# Mutations in a minibinder against a Xanthomonadaceae DUF3247 domain-containing protein

Target sequence: MSRTAPRVHVDQATIERLKELQLALDAELTVELHLRDGTTRVGTLPDRPTVQQFLDPQGNEGTNGQLRIDTGDAGIHIVWLDEVERFVRLGSC

Starting 63-residue minibinder: MSLEEKVYYYYENGYHYAMAFIAYFMYERGKLPSEASEEELEEARREFKEWYEEMLRRYGLLS

Co-folded model of the target and the binder:
């Protein structure tokens, strides 16, 4: 089953970072996500992030990951893990 | 949406108290929780507790 993403990664260092994010950003956390474009999302994570194989728009296969962040009244946002520059844990309750 | 409407939305939809506090803090102080000292956060928690309980009383949600 092929999934699509705007970007995919094949280099081991990036894939390892995506997996590290997946483990660190577990379900039920409340976090500040600081994105590479300067955007900040503050909310809770309803599910564990996923790391999977995708096809990019050019048909190249590689790895990326997604998370859902529930920002309350601003809704649920899908964030690609390669867009996360850093995060701050604010609590689990 | 007003702060009260936002916090009531969080209450009504079962959000954790911490999320409601974070929304209050960001609205009232105009900055991220990570930008605050522990002292500032603790002061804000005391303020929020009183504000939140008063809001719930006005809505008939505290006995």
């Amino acid at each position: 089953m092929s999934r699509t993403a705007p970007r995919v990664h094949v280099d081991q260092a990036t894939i390892e970072r995506l997996k590290e994010l997946q483990l660190a950003l577990d379900a039920e956390l409340t976090v500040e996500l600081h994105l590479r474009d300067g955007t900040t999302r503050v909310g809770t994570l309803p599910d564990r992030p996923t790391v999977q194989q995708f096809l990019d728009p050019q048909g190249n296969e590689g790895t990326n990951g997604q998370l859902r962040i529930d920002t309350g009244d601003a809704g649920i946002h899908i964030v690609w893990l390669d867009e996360v520059e850093r995060f701050v844990r604010l609590g689990s309750c | 949406m007003s702060l009260e409407e936002k916090v009531y939305y969080y209450y009504e939809n079962g959000y954790h108290y911490a999320m409601a506090f974070i929304a209050y803090f960001m609205y009232e102080r105009g900055k991220l929780p990570s930008e605050a000292s522990e002292e500032e956060l603790e002061e804000a928690r005391r303020e929020f507790k009183e504000w939140y309980e008063e809001m719930l009383r006005r809505y008939g949600l505290l006995s």

The site lies mostly on the target's strands. The binder's first helix and the following loop face target Asp70, Gly72 and Asp73, while its second helix and the next loop cover target Thr30, Glu32, Val42 and Leu90.

All structures and binding outcomes are computed, and none has been tested experimentally. Each round mutates the best design so far, called the parent.

## Ser34Phe

According to the prediction, Ser34Phe binds worse than the parent. Binder loop residue Ser34 hydrogen-bonds to target Glu32 and rests against target Val88. The variant cannot be placed reliably, perhaps because phenylalanine lacks the hydroxyl and needs more room.

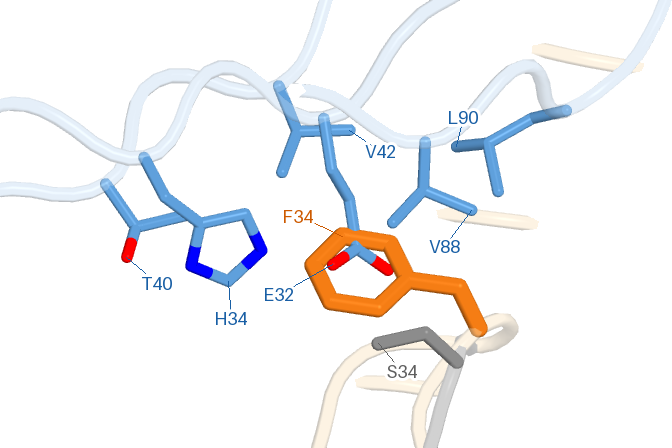
Ser34Phe on the parent's pose near target Glu32 and Val88, with the old side chain gray, the new orange and target residues blue. These views use one predicted model apiece and draw its polar contacts as dashes; the text follows the consensus of the predictions, so the two can differ.

## Tyr10His/Leu32Arg

The computed effect of Tyr10His/Leu32Arg on binding is negative. Binder Tyr10 hydrogen-bonds to target Asp73, and binder Leu32 lies against target Glu32 and Thr40. Although arginine could pair with glutamate, no dependable complex emerges, and neither mutation can be blamed alone.

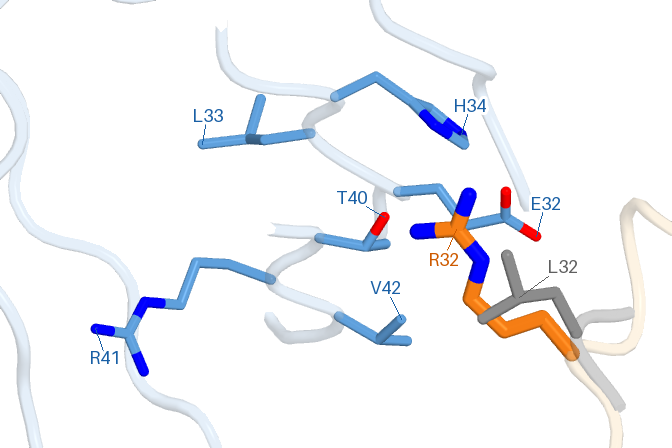
Leu32Arg on the parent's pose, beside target Glu32 and Thr40.

## His16Asp

His16Asp is predicted to outperform the parent and is carried forward. Binder loop residue His16 touches target Cys93, whereas aspartate makes no lasting target contact. The contacts do not explain the gain.

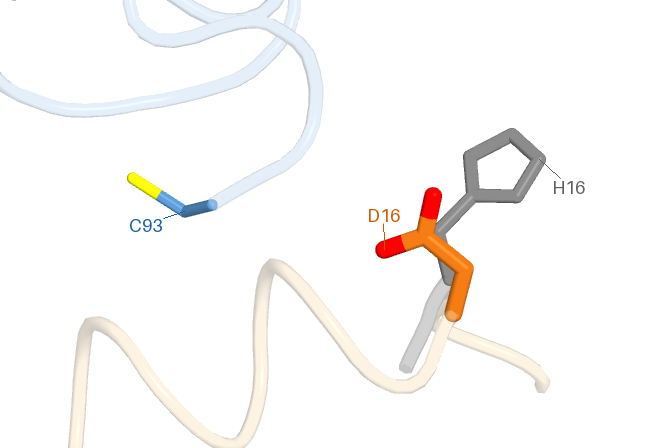
His16Asp and target Cys93.

## Tyr15Ser

Tyr15Ser is expected to bind worse than the parent. Binder loop residue Tyr15 hydrogen-bonds to target Asp70 and covers target Gly72. The variant's placement is uncertain, but serine is probably too short to do either.

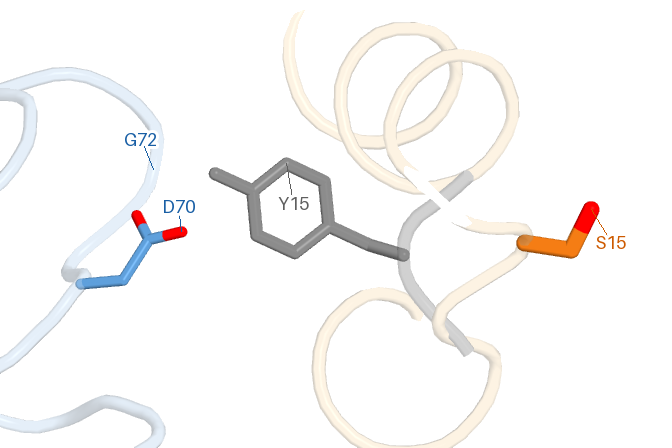
Tyr15Ser with target Asp70 and Gly72.

## Ala18Gly/Arg45Gln

Computed binding improves with Ala18Gly/Arg45Gln, which becomes the parent. Binder position 18 only grazes target Cys93 before and after. In the binder's third helix, Gln45 settles against that cysteine, which arginine hardly reaches. This closer fit may help, though the mutations are not tested separately.

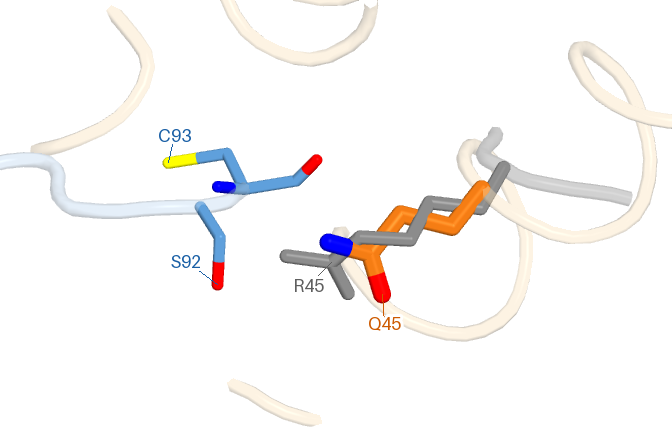
Arg45Gln with target Ser92 and Cys93.

## Tyr9Ile/Phe21Glu

In the model, Tyr9Ile/Phe21Glu performs far worse than the parent. Binder Tyr9 contacts target Asp73, and binder Phe21 contacts target Cys93. The variant has no well-defined binding mode, possibly because it loses both rings and puts a charge at a nonpolar position.

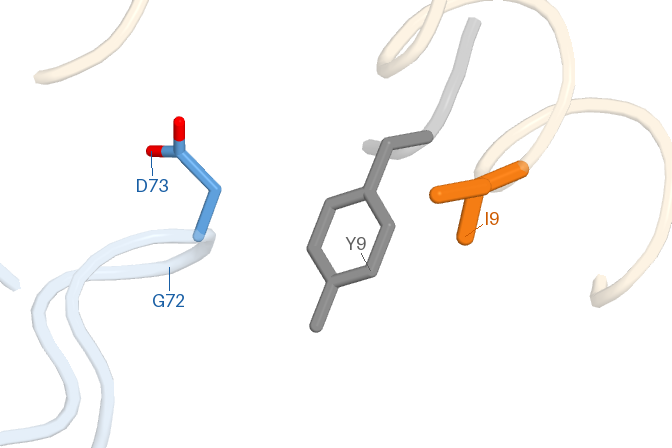
Tyr9Ile on the parent's pose, near target Gly72 and Asp73.

## Tyr15Phe/Ser34Val

The prediction has Tyr15Phe/Ser34Val binding far worse than the parent. Binder Tyr15 and Ser34 hydrogen-bond to target Asp70 and Glu32, respectively, and the variant finds no convincing fit. Both mutations remove a hydroxyl with modest changes in size, suggesting that at least one of these bonds matters.

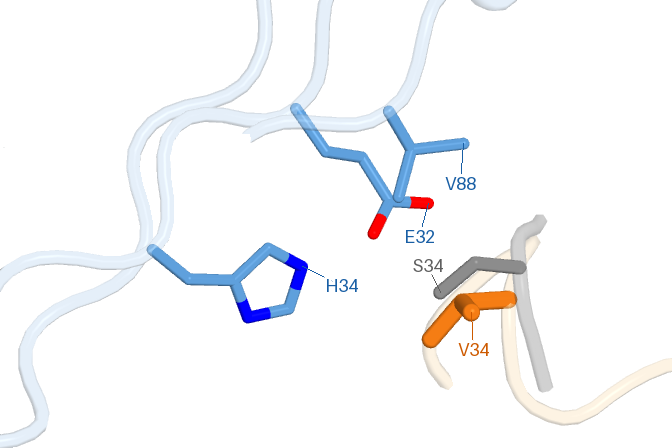
Ser34Val on the parent's pose, near target Glu32 and Val88.

## Tyr10Leu/Tyr15Gln

The computed outcome for Tyr10Leu/Tyr15Gln is strongly negative for binding. The parent's two tyrosines lie against target Gly72 and between them hydrogen-bond to target Asp70, Thr71 and Asp73. The variant cannot be positioned with confidence. Leucine's side chain cannot hydrogen-bond and glutamine has no ring, so either loss may contribute.

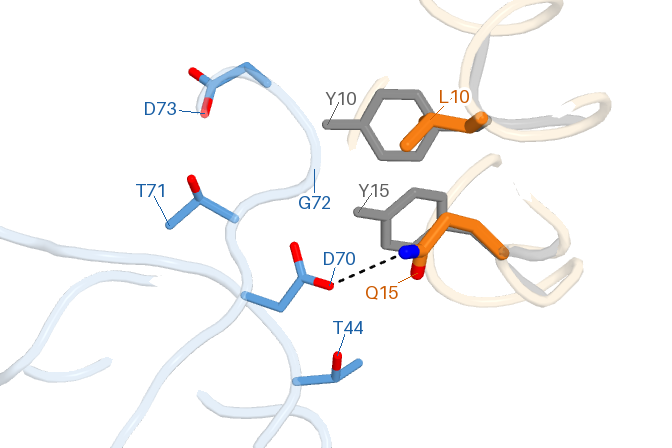
Tyr10Leu/Tyr15Gln with target Asp70 through Asp73.

## Gln45Leu

Gln45Leu is predicted to fare far worse than the parent. Binder Gln45 rests on target Cys93, and leucine leaves the complex unresolved. The position may prefer a neutral polar side chain, but this contact does not explain so large a loss.

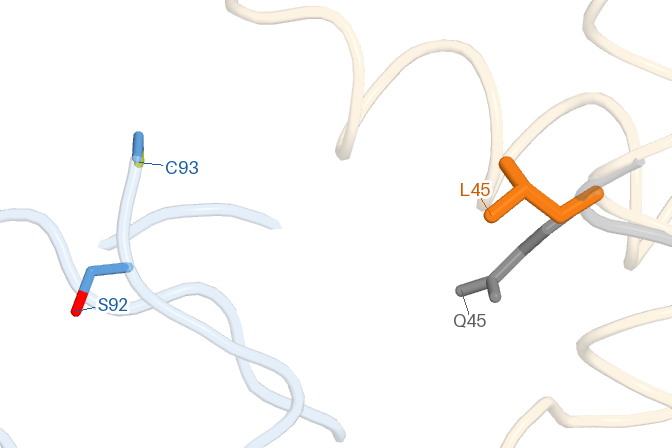
Gln45Leu with target Ser92 and Cys93.

## Tyr9Lys/Ser34Lys

According to the prediction, Tyr9Lys/Ser34Lys binds far worse than the parent. Binder Tyr9 and Ser34 meet target Asp73 and Glu32, respectively, yet lysines facing these acids yield no reliable arrangement. Opposite charge apparently cannot replace the combined fit of the ring and the short hydroxyl side chain.

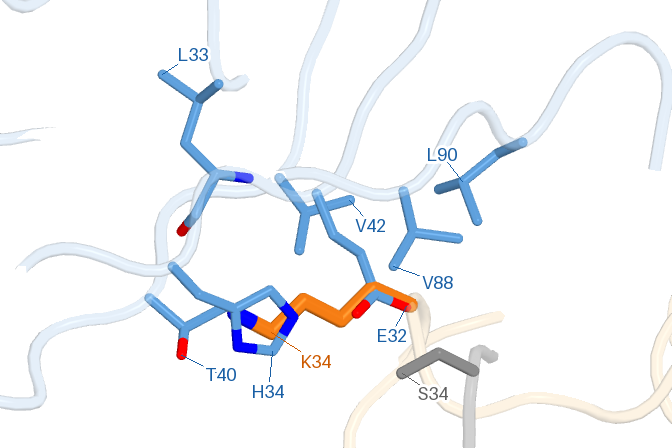
Ser34Lys on the parent's pose, near target Glu32 and Val88.

## Gly18Leu

Computed binding improves greatly with Gly18Leu, which is carried forward. In the binder's second helix, glycine only brushes target Cys93, whereas leucine reaches target Thr30 and Gly91. Leucine probably fills space over these small residues and may also steady the helix. Meanwhile, binder Asp16 gains contact with target Cys93 and binder Phe21 loses it.

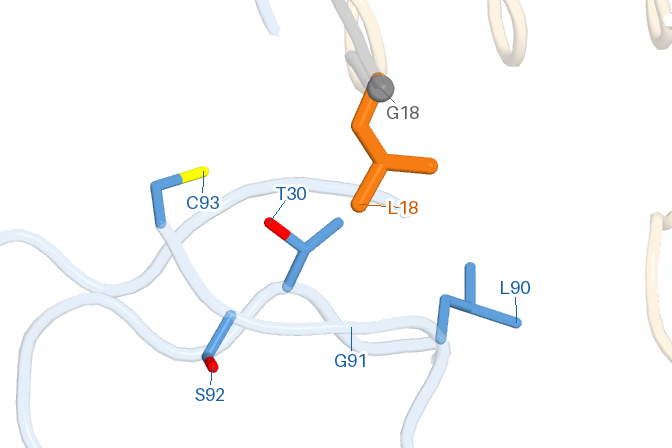
Gly18Leu with target Thr30, Gly91 and Cys93.

## Lys6Ala

In the model, Lys6Ala performs far worse than the parent. Binder Lys6 forms a salt bridge with target Asp73, which alanine scarcely reaches. Binder Tyr10 also loses its hydrogen bonds to that aspartate, suggesting that lysine both offsets the charge and organizes neighboring contacts.

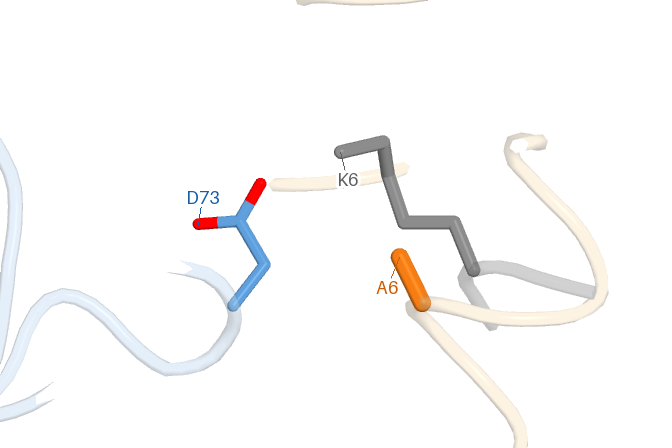
Lys6Ala and target Asp73.

## Glu12Gln/Asp16Ser

Glu12Gln/Asp16Ser is expected to bind about as well as the parent, which is retained. Binder position 12 has no persistent target contact in either form, and serine at position 16 touches target Cys93 as aspartate does. Neither negative charge appears essential.

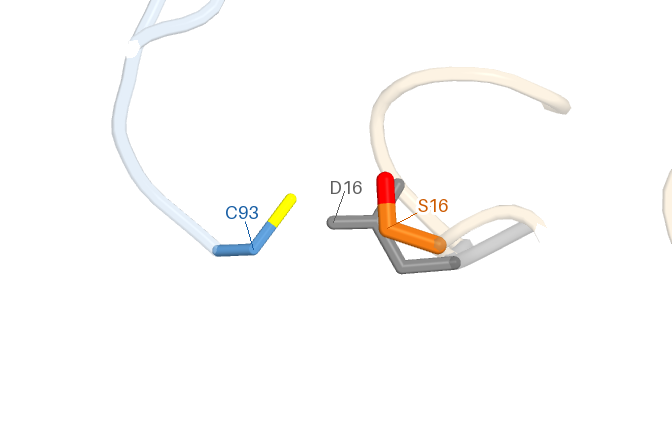
Asp16Ser and target Cys93.

## Met26His

The computed effect of Met26His on binding is strongly negative. Met26, in the binder's second helix, lies against target Val42. Histidine gives no trustworthy placement, plausibly because a rigid polar ring suits valine less than a flexible nonpolar chain does.

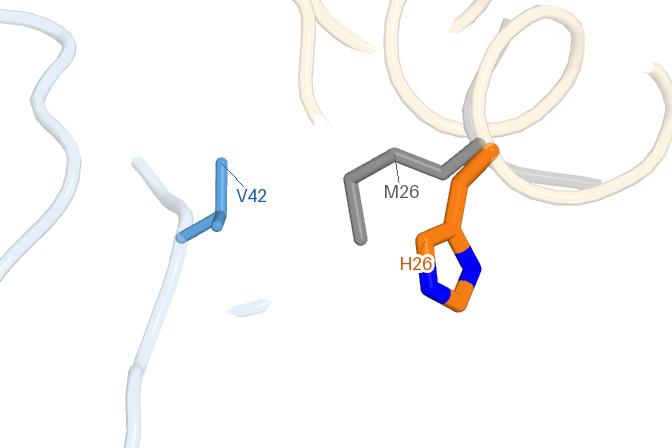
Met26His on the parent's pose, beside target Val42.

## Tyr10Met

Tyr10Met is predicted to perform worse than the parent. Binder Tyr10 hydrogen-bonds to the target's Asp73 side chain and the backbone of target Thr71 and Asp73. Methionine merely skims target Gly72, and binder Tyr9 loses contact with target Asp73. The hydroxyl-bearing ring seems to anchor this helix.

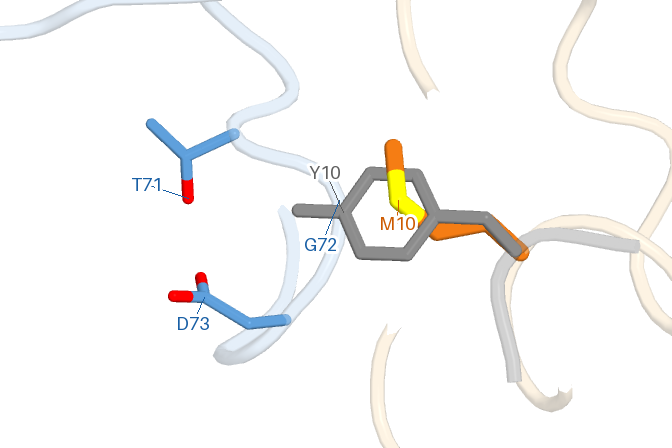
Tyr10Met with target Thr71, Gly72 and Asp73.

## Leu18Gln

The prediction has Leu18Gln binding worse than the parent. Leucine's packing against target Thr30 and Gly91 gives way to glancing contact with target Leu90 and Gly91, and binder Asp16 leaves target Cys93. Since glutamine is similar in size, leucine's nonpolar character and shape likely matter.

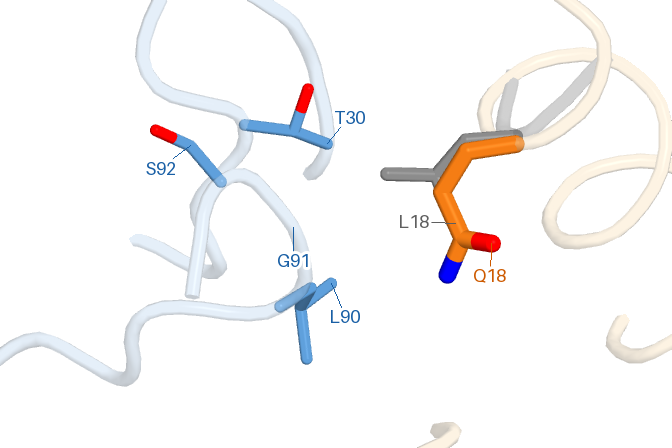
Leu18Gln with target Thr30, Leu90 and Gly91.

## Pro33Asp

Computed binding falls sharply with Pro33Asp. Binder Pro33 sits against target Leu90, and the variant has no clear bound position. Aspartate may be unfavorable beside leucine, and losing proline may loosen the loop that carries binder Ser34.

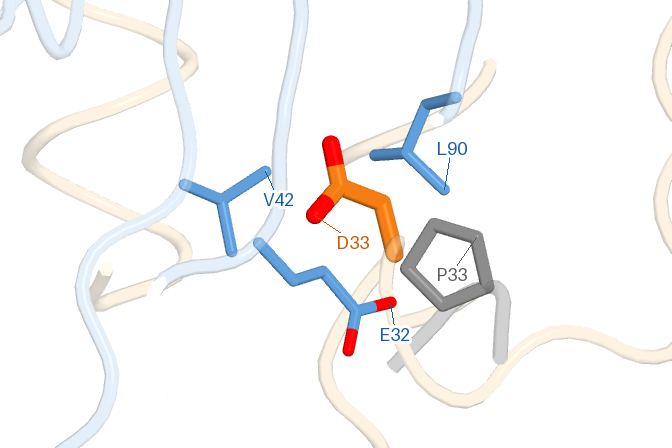
Pro33Asp on the parent's pose, near target Glu32 and Leu90.

## Tyr9Asn

In the model, Tyr9Asn fares worse than the parent. Binder Tyr9 leans on target Asp73, whereas asparagine keeps no stable target contact. Binder Lys6 also loses its packing against that aspartate, so the ring may help support it.

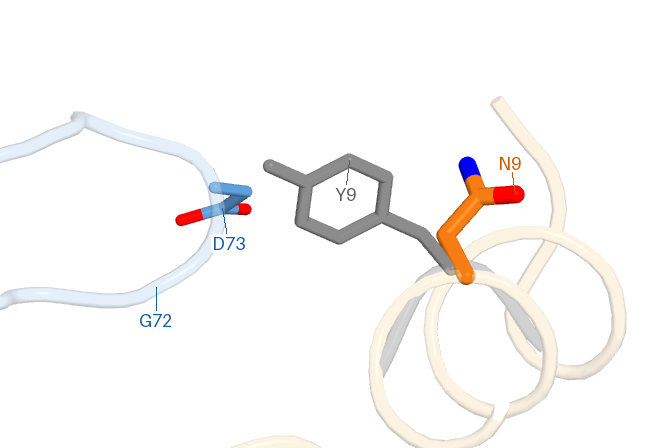
Tyr9Asn with target Gly72 and Asp73.

## The final design and the target's preferences

The best design is His16Asp/Ala18Leu/Arg45Gln, with position 18 reached by way of glycine. It is predicted to bind far better than the starting design.

Final sequence: MSLEEKVYYYYENGYDYLMAFIAYFMYERGKLPSEASEEELEEAQREFKEWYEEMLRRYGLLS

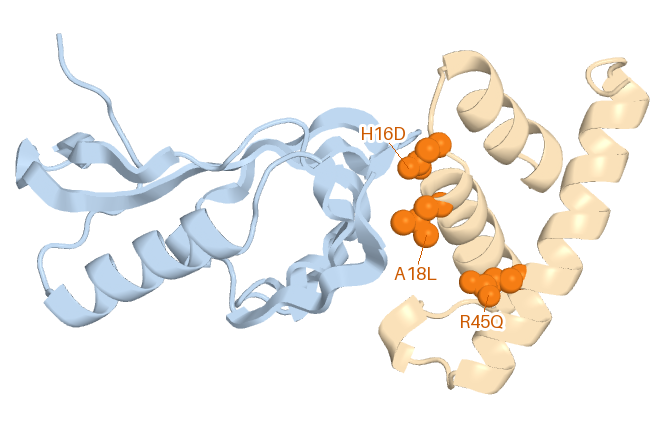
The final complex, with the target pale blue, the binder pale orange and the His16Asp/Ala18Leu/Arg45Gln side chains as orange spheres.

At the target's acidic residues, the predictions favor closely fitted polar partners. Binder Lys6, Tyr9 and Tyr10 give target Asp73 a positive charge, an aromatic surface and hydrogen bonds. Binder Tyr15 and Ser34 offer hydroxyls to target Asp70 and Glu32, respectively.

Elsewhere on the strands, they favor nonpolar side chains: binder Leu18 over target Thr30 and Gly91, binder Met26 against target Val42, and binder Pro33 against target Leu90. Near target Cys93, they prefer glutamine to leucine at binder position 45, while position 16 accepts aspartate or, alongside Glu12Gln, serine.

The predictions argue against shortening binder Lys6 or replacing the interface tyrosines, enlarging binder Ser34, and putting polar side chains at the nonpolar contacts. No tested variant that introduces a positive charge facing a target acid improves predicted binding.